The starting design is a 94-residue helical minibinder set against a thioredoxin from Bacillota. Its second and third helices, with the loop between them, cover a largely uncharged patch, while its fourth helix presents basic side chains to an acidic surface alongside.

Target: MTLKKNILNVFLVIMIEEININQLEKLIENKEDFILQISLEQCPYCLELRSIEEDLVTENSITIYEYTVKTKNDNDIDYITSILPSLQYYPSIYKFTDGKFTNELDLSEWNDLEERLINWLDKNKIN

Starting binder: NLIEALGLNNLSLEELMILHVTLHVIIEQFGYNEDLSKIHKAVYEVARKKFVEEKMAEDPSLTEKEARKEFRKTGREQREIRMKEMEKILAENQ

In silico complex, binder last:
Amino acid sequence: MTLKKNILNVFLVIMIEEININQLEKLIENKEDFILQISLEQCPYCLELRSIEEDLVTENSITIYEYTVKTKNDNDIDYITSILPSLQYYPSIYKFTDGKFTNELDLSEWNDLEERLINWLDKNKIN
Amino acid sequence: NLIEALGLNNLSLEELMILHVTLHVIIEQFGYNEDLSKIHKAVYEVARKKFVEEKMAEDPSLTEKEARKEFRKTGREQREIRMKEMEKILAENQ
Repeated sequence: MTLKKNILNVFLVIMIEEININQLEKLIENKEDFILQISLEQCPYCLELRSIEEDLVTENSITIYEYTVKTKNDNDIDYITSILPSLQYYPSIYKFTDGKFTNELDLSEWNDLEERLINWLDKNKIN
Repeated sequence: NLIEALGLNNLSLEELMILHVTLHVIIEQFGYNEDLSKIHKAVYEVARKKFVEEKMAEDPSLTEKEARKEFRKTGREQREIRMKEMEKILAENQ
């Protein structure tokens, strides 16, 4: 492998990977570092956030794991609440370090969200 | 599919934006409802597509990303206006 990297584009798209509750449990059990987004199925602010994320370009490879709450699954909601007791609204975005919640993007306000999201992701990116 | 059942492709951009914003305001004010959210998503997708197409036709130098950003901004501005008017009217009926 050559030492020179191909600099095709210093700007990368954000990868959003849907996960189920079992996959989330494994991330936590394995003490992984990850970014978790909690969405409510098809809620209007969730649609707007996804539109923003799809348009973002970053200098680093970033994956957001998304768990989408379905209103018919109370057991999954109980688990989510147990690991994220601060959860108050949808959507919400969290940083996990060593399988534990450490940081949250403030989505109670949507002013300048595009810029705030890029900055938050860069600050909290997985090294 | 909901787009066909509701005749959304027959609506003007103005009509689609009103539906989009109104459904969002209703869901925000009265709480999450799965069926309303599905209907709103269908309206949102058609409204966004039509908005982007018309903006890019008006300004060929505009990219799709820039047009989508304008769609989001326009929607937020219209939501703020309609939310204030709805709150005023509902308060008057107290």

All structures and binding effects described here are calculated, not observed. Mutations always refer to the binder, and each round is compared with the baseline, the best design so far.

Round 1 combines p.Glu34Asp, p.Lys38Arg, p.Lys65Glu and p.Arg76Ser, and predicted binding is weaker. In helix 3, Asp34 and Arg38 gain hydrogen bonds to target Thr71 and Gln42. In helix 4, however, Ser76 gives up the salt bridge to target Glu48, and Glu65 sits near the like-charged target Glu114. These electrostatic costs probably outweigh the gains.

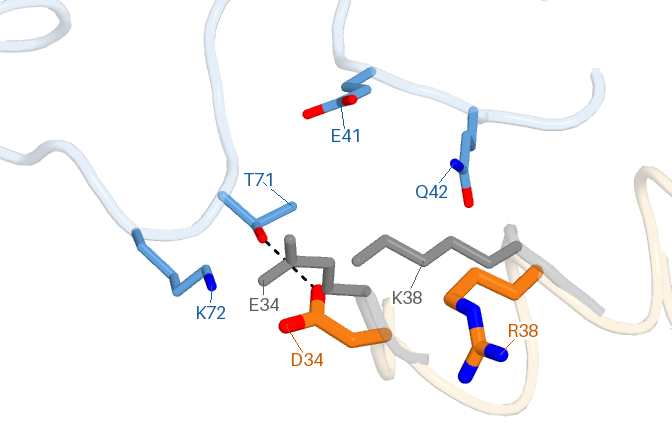
p.Glu34Asp and p.Lys38Arg near target Glu41, Gln42 and Thr71, with old side chains gray, new ones orange and target residues blue. Here and below, any dashes link polar atoms that lie close in one sampled model; the text follows the consensus of the predictions, so the two can differ.

In round 2, p.Ile27Leu, p.Lys38Gln, p.Arg72Gln and p.Arg76Gln are strongly disfavored by the calculation. No reliable binding arrangement emerges. Ile27, in helix 2, had touched target Pro44, while the arginines had paired with target Glu48, Asp55 and Glu114, salt bridges that neutral glutamine cannot reproduce.

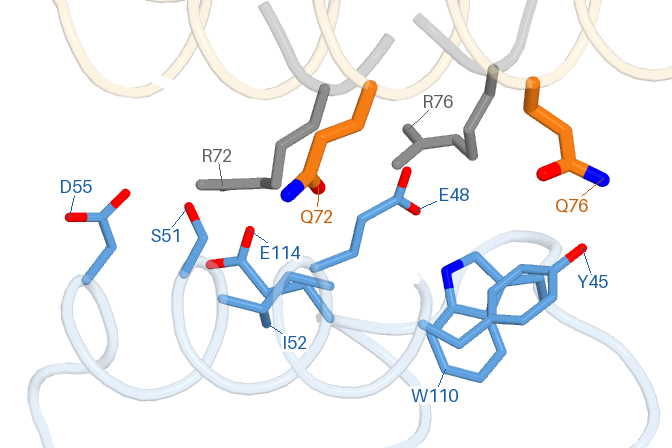
p.Arg72Gln and p.Arg76Gln with target Glu48, Asp55 and Glu114.

Round 3 introduces p.Lys41Phe, p.Tyr44Phe, p.Arg68Phe and p.Arg79His, which are predicted to impair binding severely. The binder's placement becomes uncertain. The first two alter helix 3 contacts with target Leu47; the others remove helix 4 arginines that paired with target Asp55 and Glu48, a plausible cost.

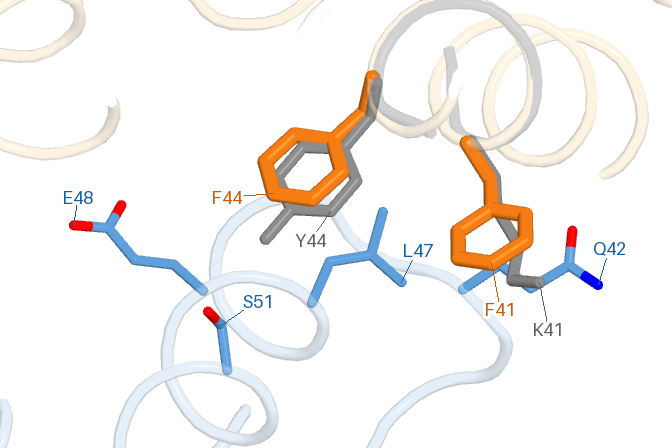
p.Lys41Phe and p.Tyr44Phe, overlaid on the earlier pose, near target Gln42 and Leu47.

With p.Glu28Arg, p.Tyr32Trp, p.Glu34Thr and p.Tyr44His in round 4, predicted binding is much weaker. Again the complex is poorly defined. Binder Glu28 had hydrogen-bonded to target Tyr45, and the loop residue Tyr32 had nestled against target Leu40, Cys43 and Thr71, bonding to the target's Glu41 backbone. Tryptophan may fit that niche poorly, though its effect is not isolated.

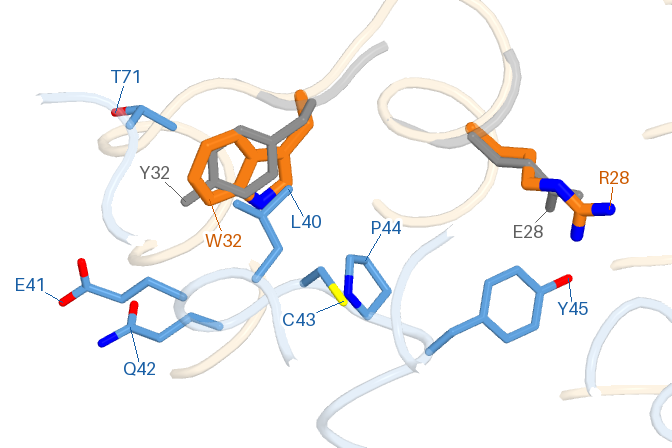
p.Tyr32Trp and p.Glu28Arg, overlaid on the earlier pose, with target Leu40, Cys43, Tyr45 and Thr71.

The calculation disfavors round 5, comprising p.His24Ile, p.Glu28Lys, p.Lys41Gln and p.Arg76His. Ile24 retains contact with target Pro44 and Tyr45, and Gln41 adds a hydrogen bond to target Gln42. But Lys28 loses the bond to target Tyr45, and His76 trades the salt bridge with target Glu48 for contact with target Trp110, apparently a poor exchange.

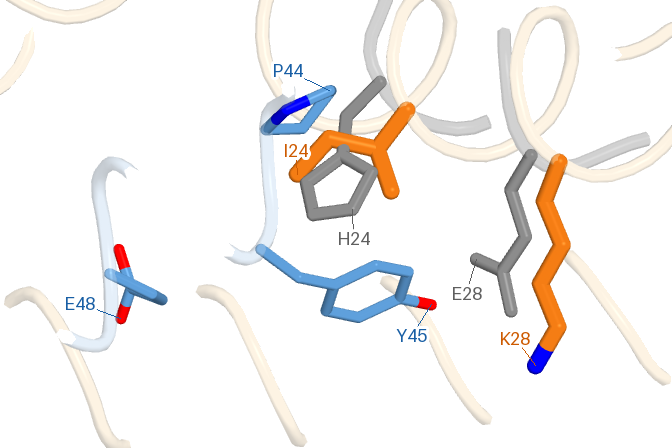
p.His24Ile and p.Glu28Lys beside target Pro44 and Tyr45.

Round 6 pairs p.His24Ile with p.Arg72Glu, and predicted binding is far weaker. No dependable pose remains. Arg72 had bridged target Asp55 and Glu114, so charge reversal could be costly in this background, but the change at binder position 24 may contribute.

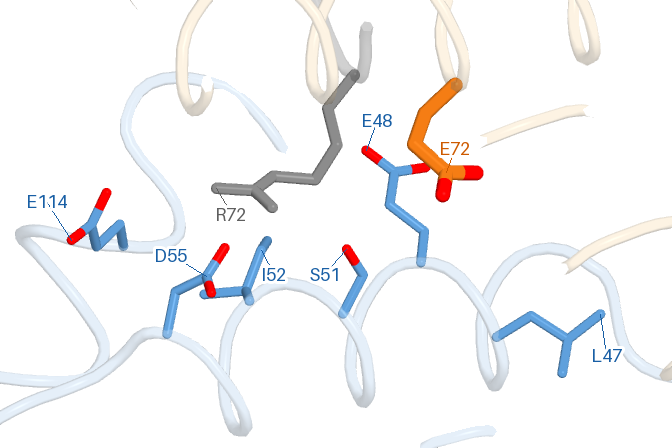
p.Arg72Glu with target Ser51, Asp55 and Glu114.

In round 7, p.His24Phe and p.Tyr44Trp are predicted to improve binding. Phe24 lies against target Pro44 and Tyr45, as histidine did, and Trp44 takes over the contact with target Leu47. Binder Lys69 also comes to rest against target Glu114. Larger, less polar rings plausibly cover the hydrophobic patch better. Both mutations enter the baseline.

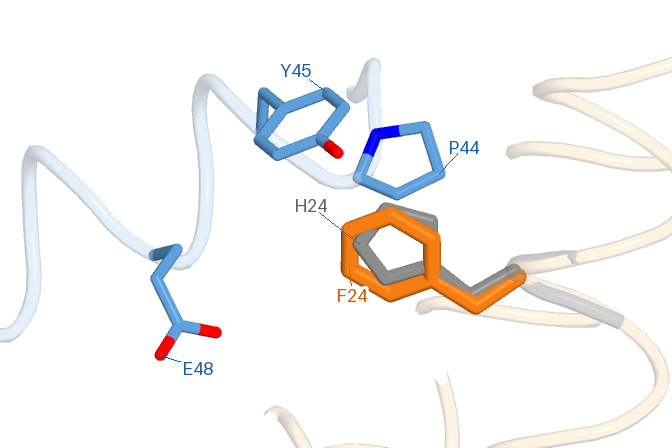
p.His24Phe beside target Pro44 and Tyr45.

Round 8 tries p.Phe24His with p.Glu34Arg, leaving predicted binding essentially unchanged. His24 keeps the same partners, while Arg34 turns a repulsion with target Glu41 into a salt bridge. Either the effects cancel or both are small. The baseline stays.

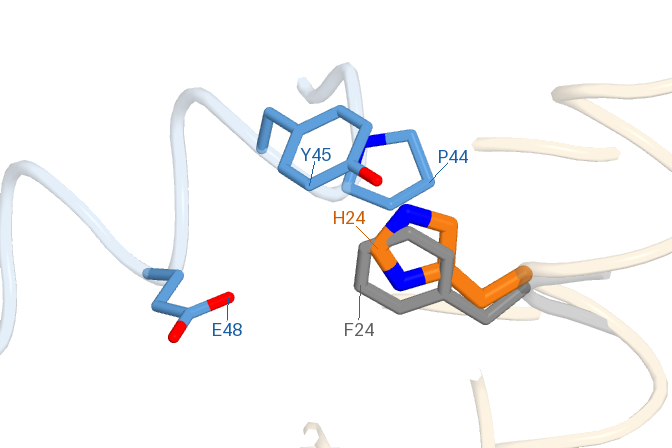
p.Phe24His beside target Pro44 and Tyr45.

The calculation strongly disfavors p.Glu34Asp with p.Arg72Glu in round 9. Asp34 still faces the negative charge of target Glu41. Glu72 keeps a hydrogen bond to target Ser51 but loses the salt bridges to target Asp55 and Glu114 and the contact with target Ile52, a likely cost in this setting.

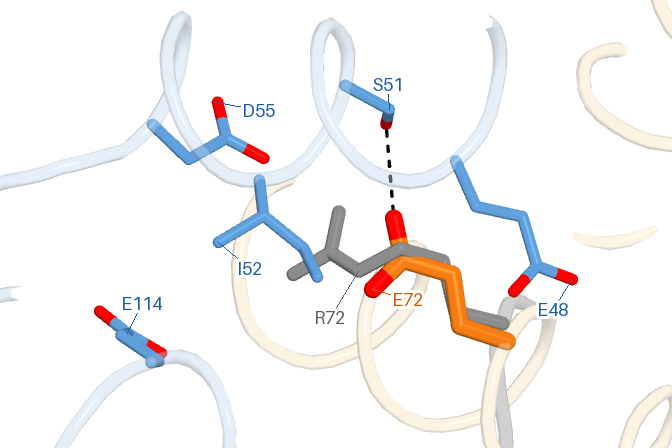
p.Arg72Glu with target Ser51, Ile52, Asp55 and Glu114.

For round 10, p.Lys41Met, p.Arg68Asn, p.Lys69Tyr and p.Arg76Val make predicted binding much weaker. The binder finds no convincing placement. Lys41 had touched target Gln42 and Leu47, and the helix 4 residues had paired with target Asp55, Glu114 and Glu48. Removing so much complementary charge is the likeliest explanation.

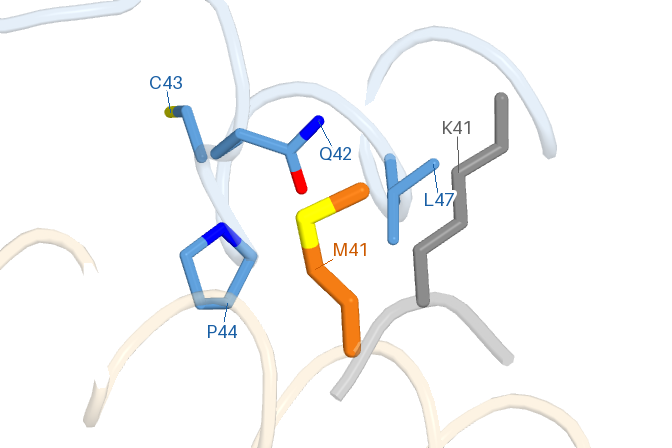
p.Lys41Met near target Gln42 and Leu47.

Round 11 changes helix 3 through p.His40Met and p.Arg48Leu, which are predicted to impair binding sharply. Met40 still meets target Pro44, but Leu48 cannot replace arginine's hydrogen bond to target Ser51 and makes no lasting contact. Binder Glu28 also loses its bond to target Tyr45. These polar losses may explain part of the drop.

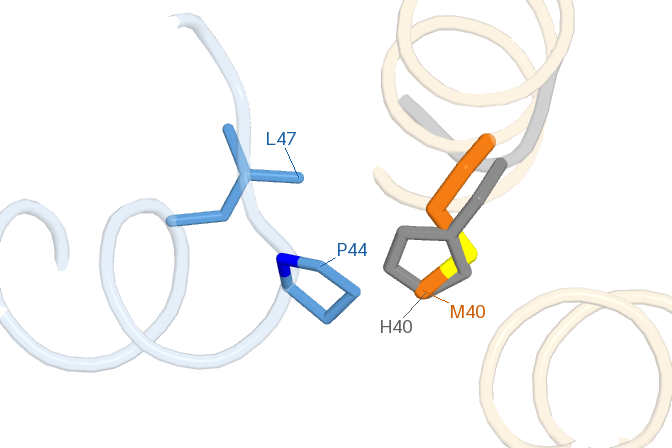
p.His40Met with target Pro44 and Leu47.

Round 12 brings p.Glu28Asp, p.Ser37Ala, p.Lys41Ala and p.Lys65Ala, and predicted binding is stronger. Asp28 touches target Tyr45 without the former hydrogen bond. Ala37 and Ala41 lie against target Gln42, the latter no longer reaching target Leu47, and Ala65 touches target Asp55 without lysine's backbone bond. The contacts do not explain the gain, though alanine favors helices and may ease a close approach. All four are carried forward.

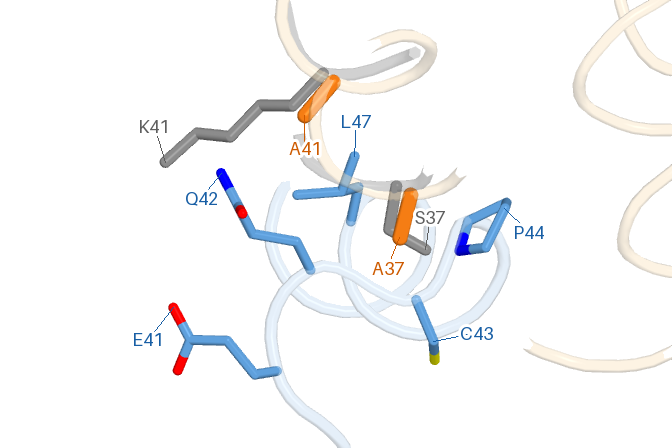
p.Ser37Ala and p.Lys41Ala near target Gln42 and Leu47.

In round 13, the calculation disfavors p.Phe24Met with p.Ala37Lys. Met24 preserves the ring's contacts. Lys37 reaches target Cys43 and the target's Glu41 backbone, while binder Tyr32 loses those very interactions, suggesting that the long lysine displaces it.

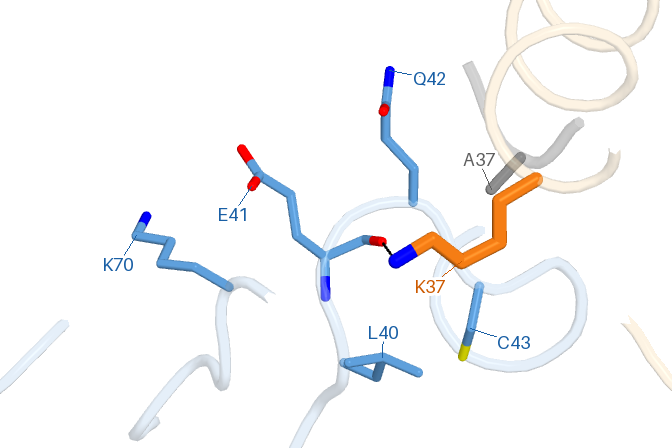
p.Ala37Lys with target Glu41, Gln42 and Cys43.

Predicted binding is weaker with the round 14 mutations p.Phe24Leu, p.Ile27Val, p.Lys69Arg and p.Arg76Ile. Val27 and Arg69 keep their partners, but Leu24 no longer reaches target Tyr45. Target Glu48 loses its salt bridges with binder positions 76 and 79, which a new hydrogen bond from Trp44 seemingly cannot offset.

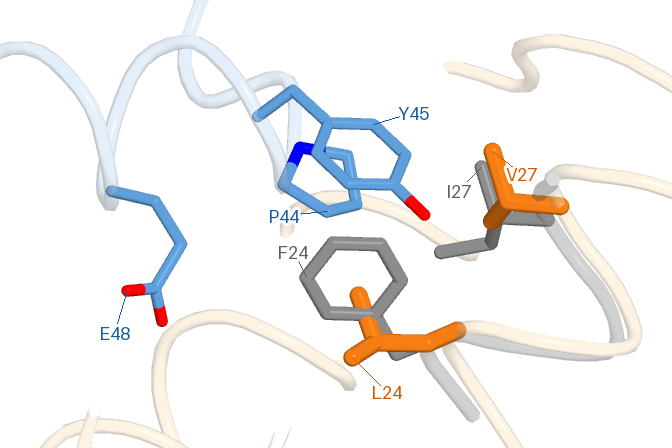
p.Phe24Leu and p.Ile27Val beside target Pro44 and Tyr45.

Round 15 combines p.Lys38Ala and p.Arg72Glu, with little change in predicted binding. Position 38 only grazes target Gln42, before and after. Glu72 keeps the bond to target Ser51 but loses the salt bridge to target Asp55. The tolerance may reflect the background, since Arg72 in this baseline no longer pairs with target Glu114. Neither mutation is retained.

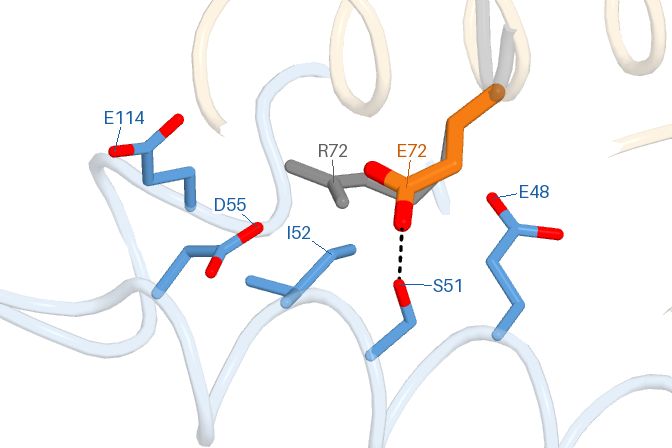
p.Arg72Glu with target Ser51, Asp55 and Glu114.

In round 16, p.Lys38Asn and p.Ala41Val are predicted to impair binding. Asn38 remains peripheral, and Val41 adds contact with target Leu47, but binder Tyr32 slips from target Cys43. Branched valine may suit this helical site less well than alanine.

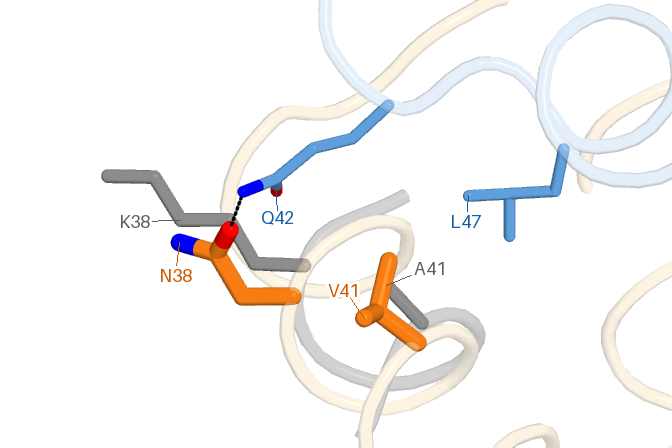
p.Ala41Val and p.Lys38Asn near target Gln42 and Leu47.

Round 17, with p.Ile27Arg and p.Lys69Leu, is heavily disfavored by the calculation. Arg27 meets target Tyr45 in place of Pro44, and binder Tyr32 and Ala37 lose contacts along target residues 41 to 43, suggesting a shifted pose. Leu69 touches target Glu114 but cannot form lysine's salt bridge, which binder Arg76 takes over.

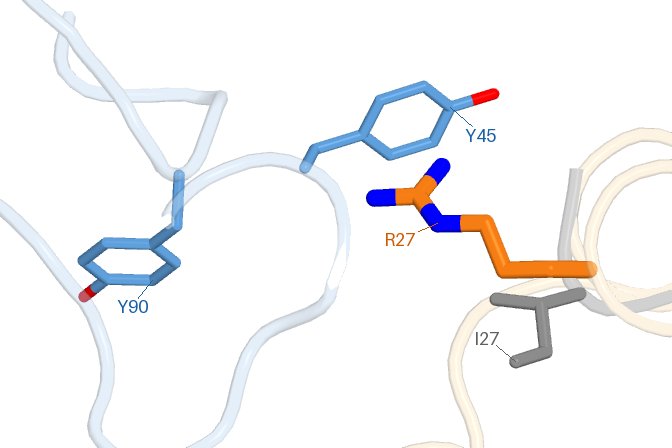
p.Ile27Arg near target Tyr45 and Tyr90, with the old binder overlaid on the new pose.

The best design overall comes from round 12 and carries p.His24Phe, p.Glu28Asp, p.Ser37Ala, p.Lys41Ala, p.Tyr44Trp and p.Lys65Ala. Its interface is confidently modelled, and its predicted binding is much stronger than that of the starting design.

Final binder: NLIEALGLNNLSLEELMILHVTLFVIIDQFGYNEDLAKIHAAVWEVARKKFVEEKMAEDPSLTEAEARKEFRKTGREQREIRMKEMEKILAENQ

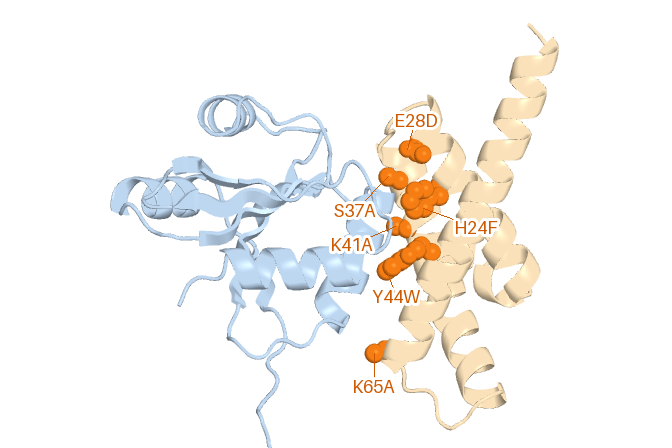
The final complex, with the target pale blue, the binder pale orange and side chains that differ from the start as orange spheres.

The predictions favor hydrophobic and aromatic cover for target Pro44, Tyr45 and Leu47, supplied by binder Phe24, Ile27 and Trp44, with His40 alongside. They favor Tyr32 seated against target Leu40, Cys43 and Thr71, small residues at binder positions 37 and 41, and a hydrogen-bond partner for target Ser51, such as Arg48.

Along helix 4, they favor positive charge: Arg76 and Arg79 for target Glu48, Arg68 for target Asp55 and Lys69 for target Glu114. Every variant lacking Arg76 fares worse, whereas the need for Arg72 appears to depend on context and position 65 accepts alanine. Because mutations come in groups, these individual roles remain inferences. The changes to avoid are stripping several basic residues from helix 4, placing charge at binder position 27 and adding bulk that unseats Tyr32.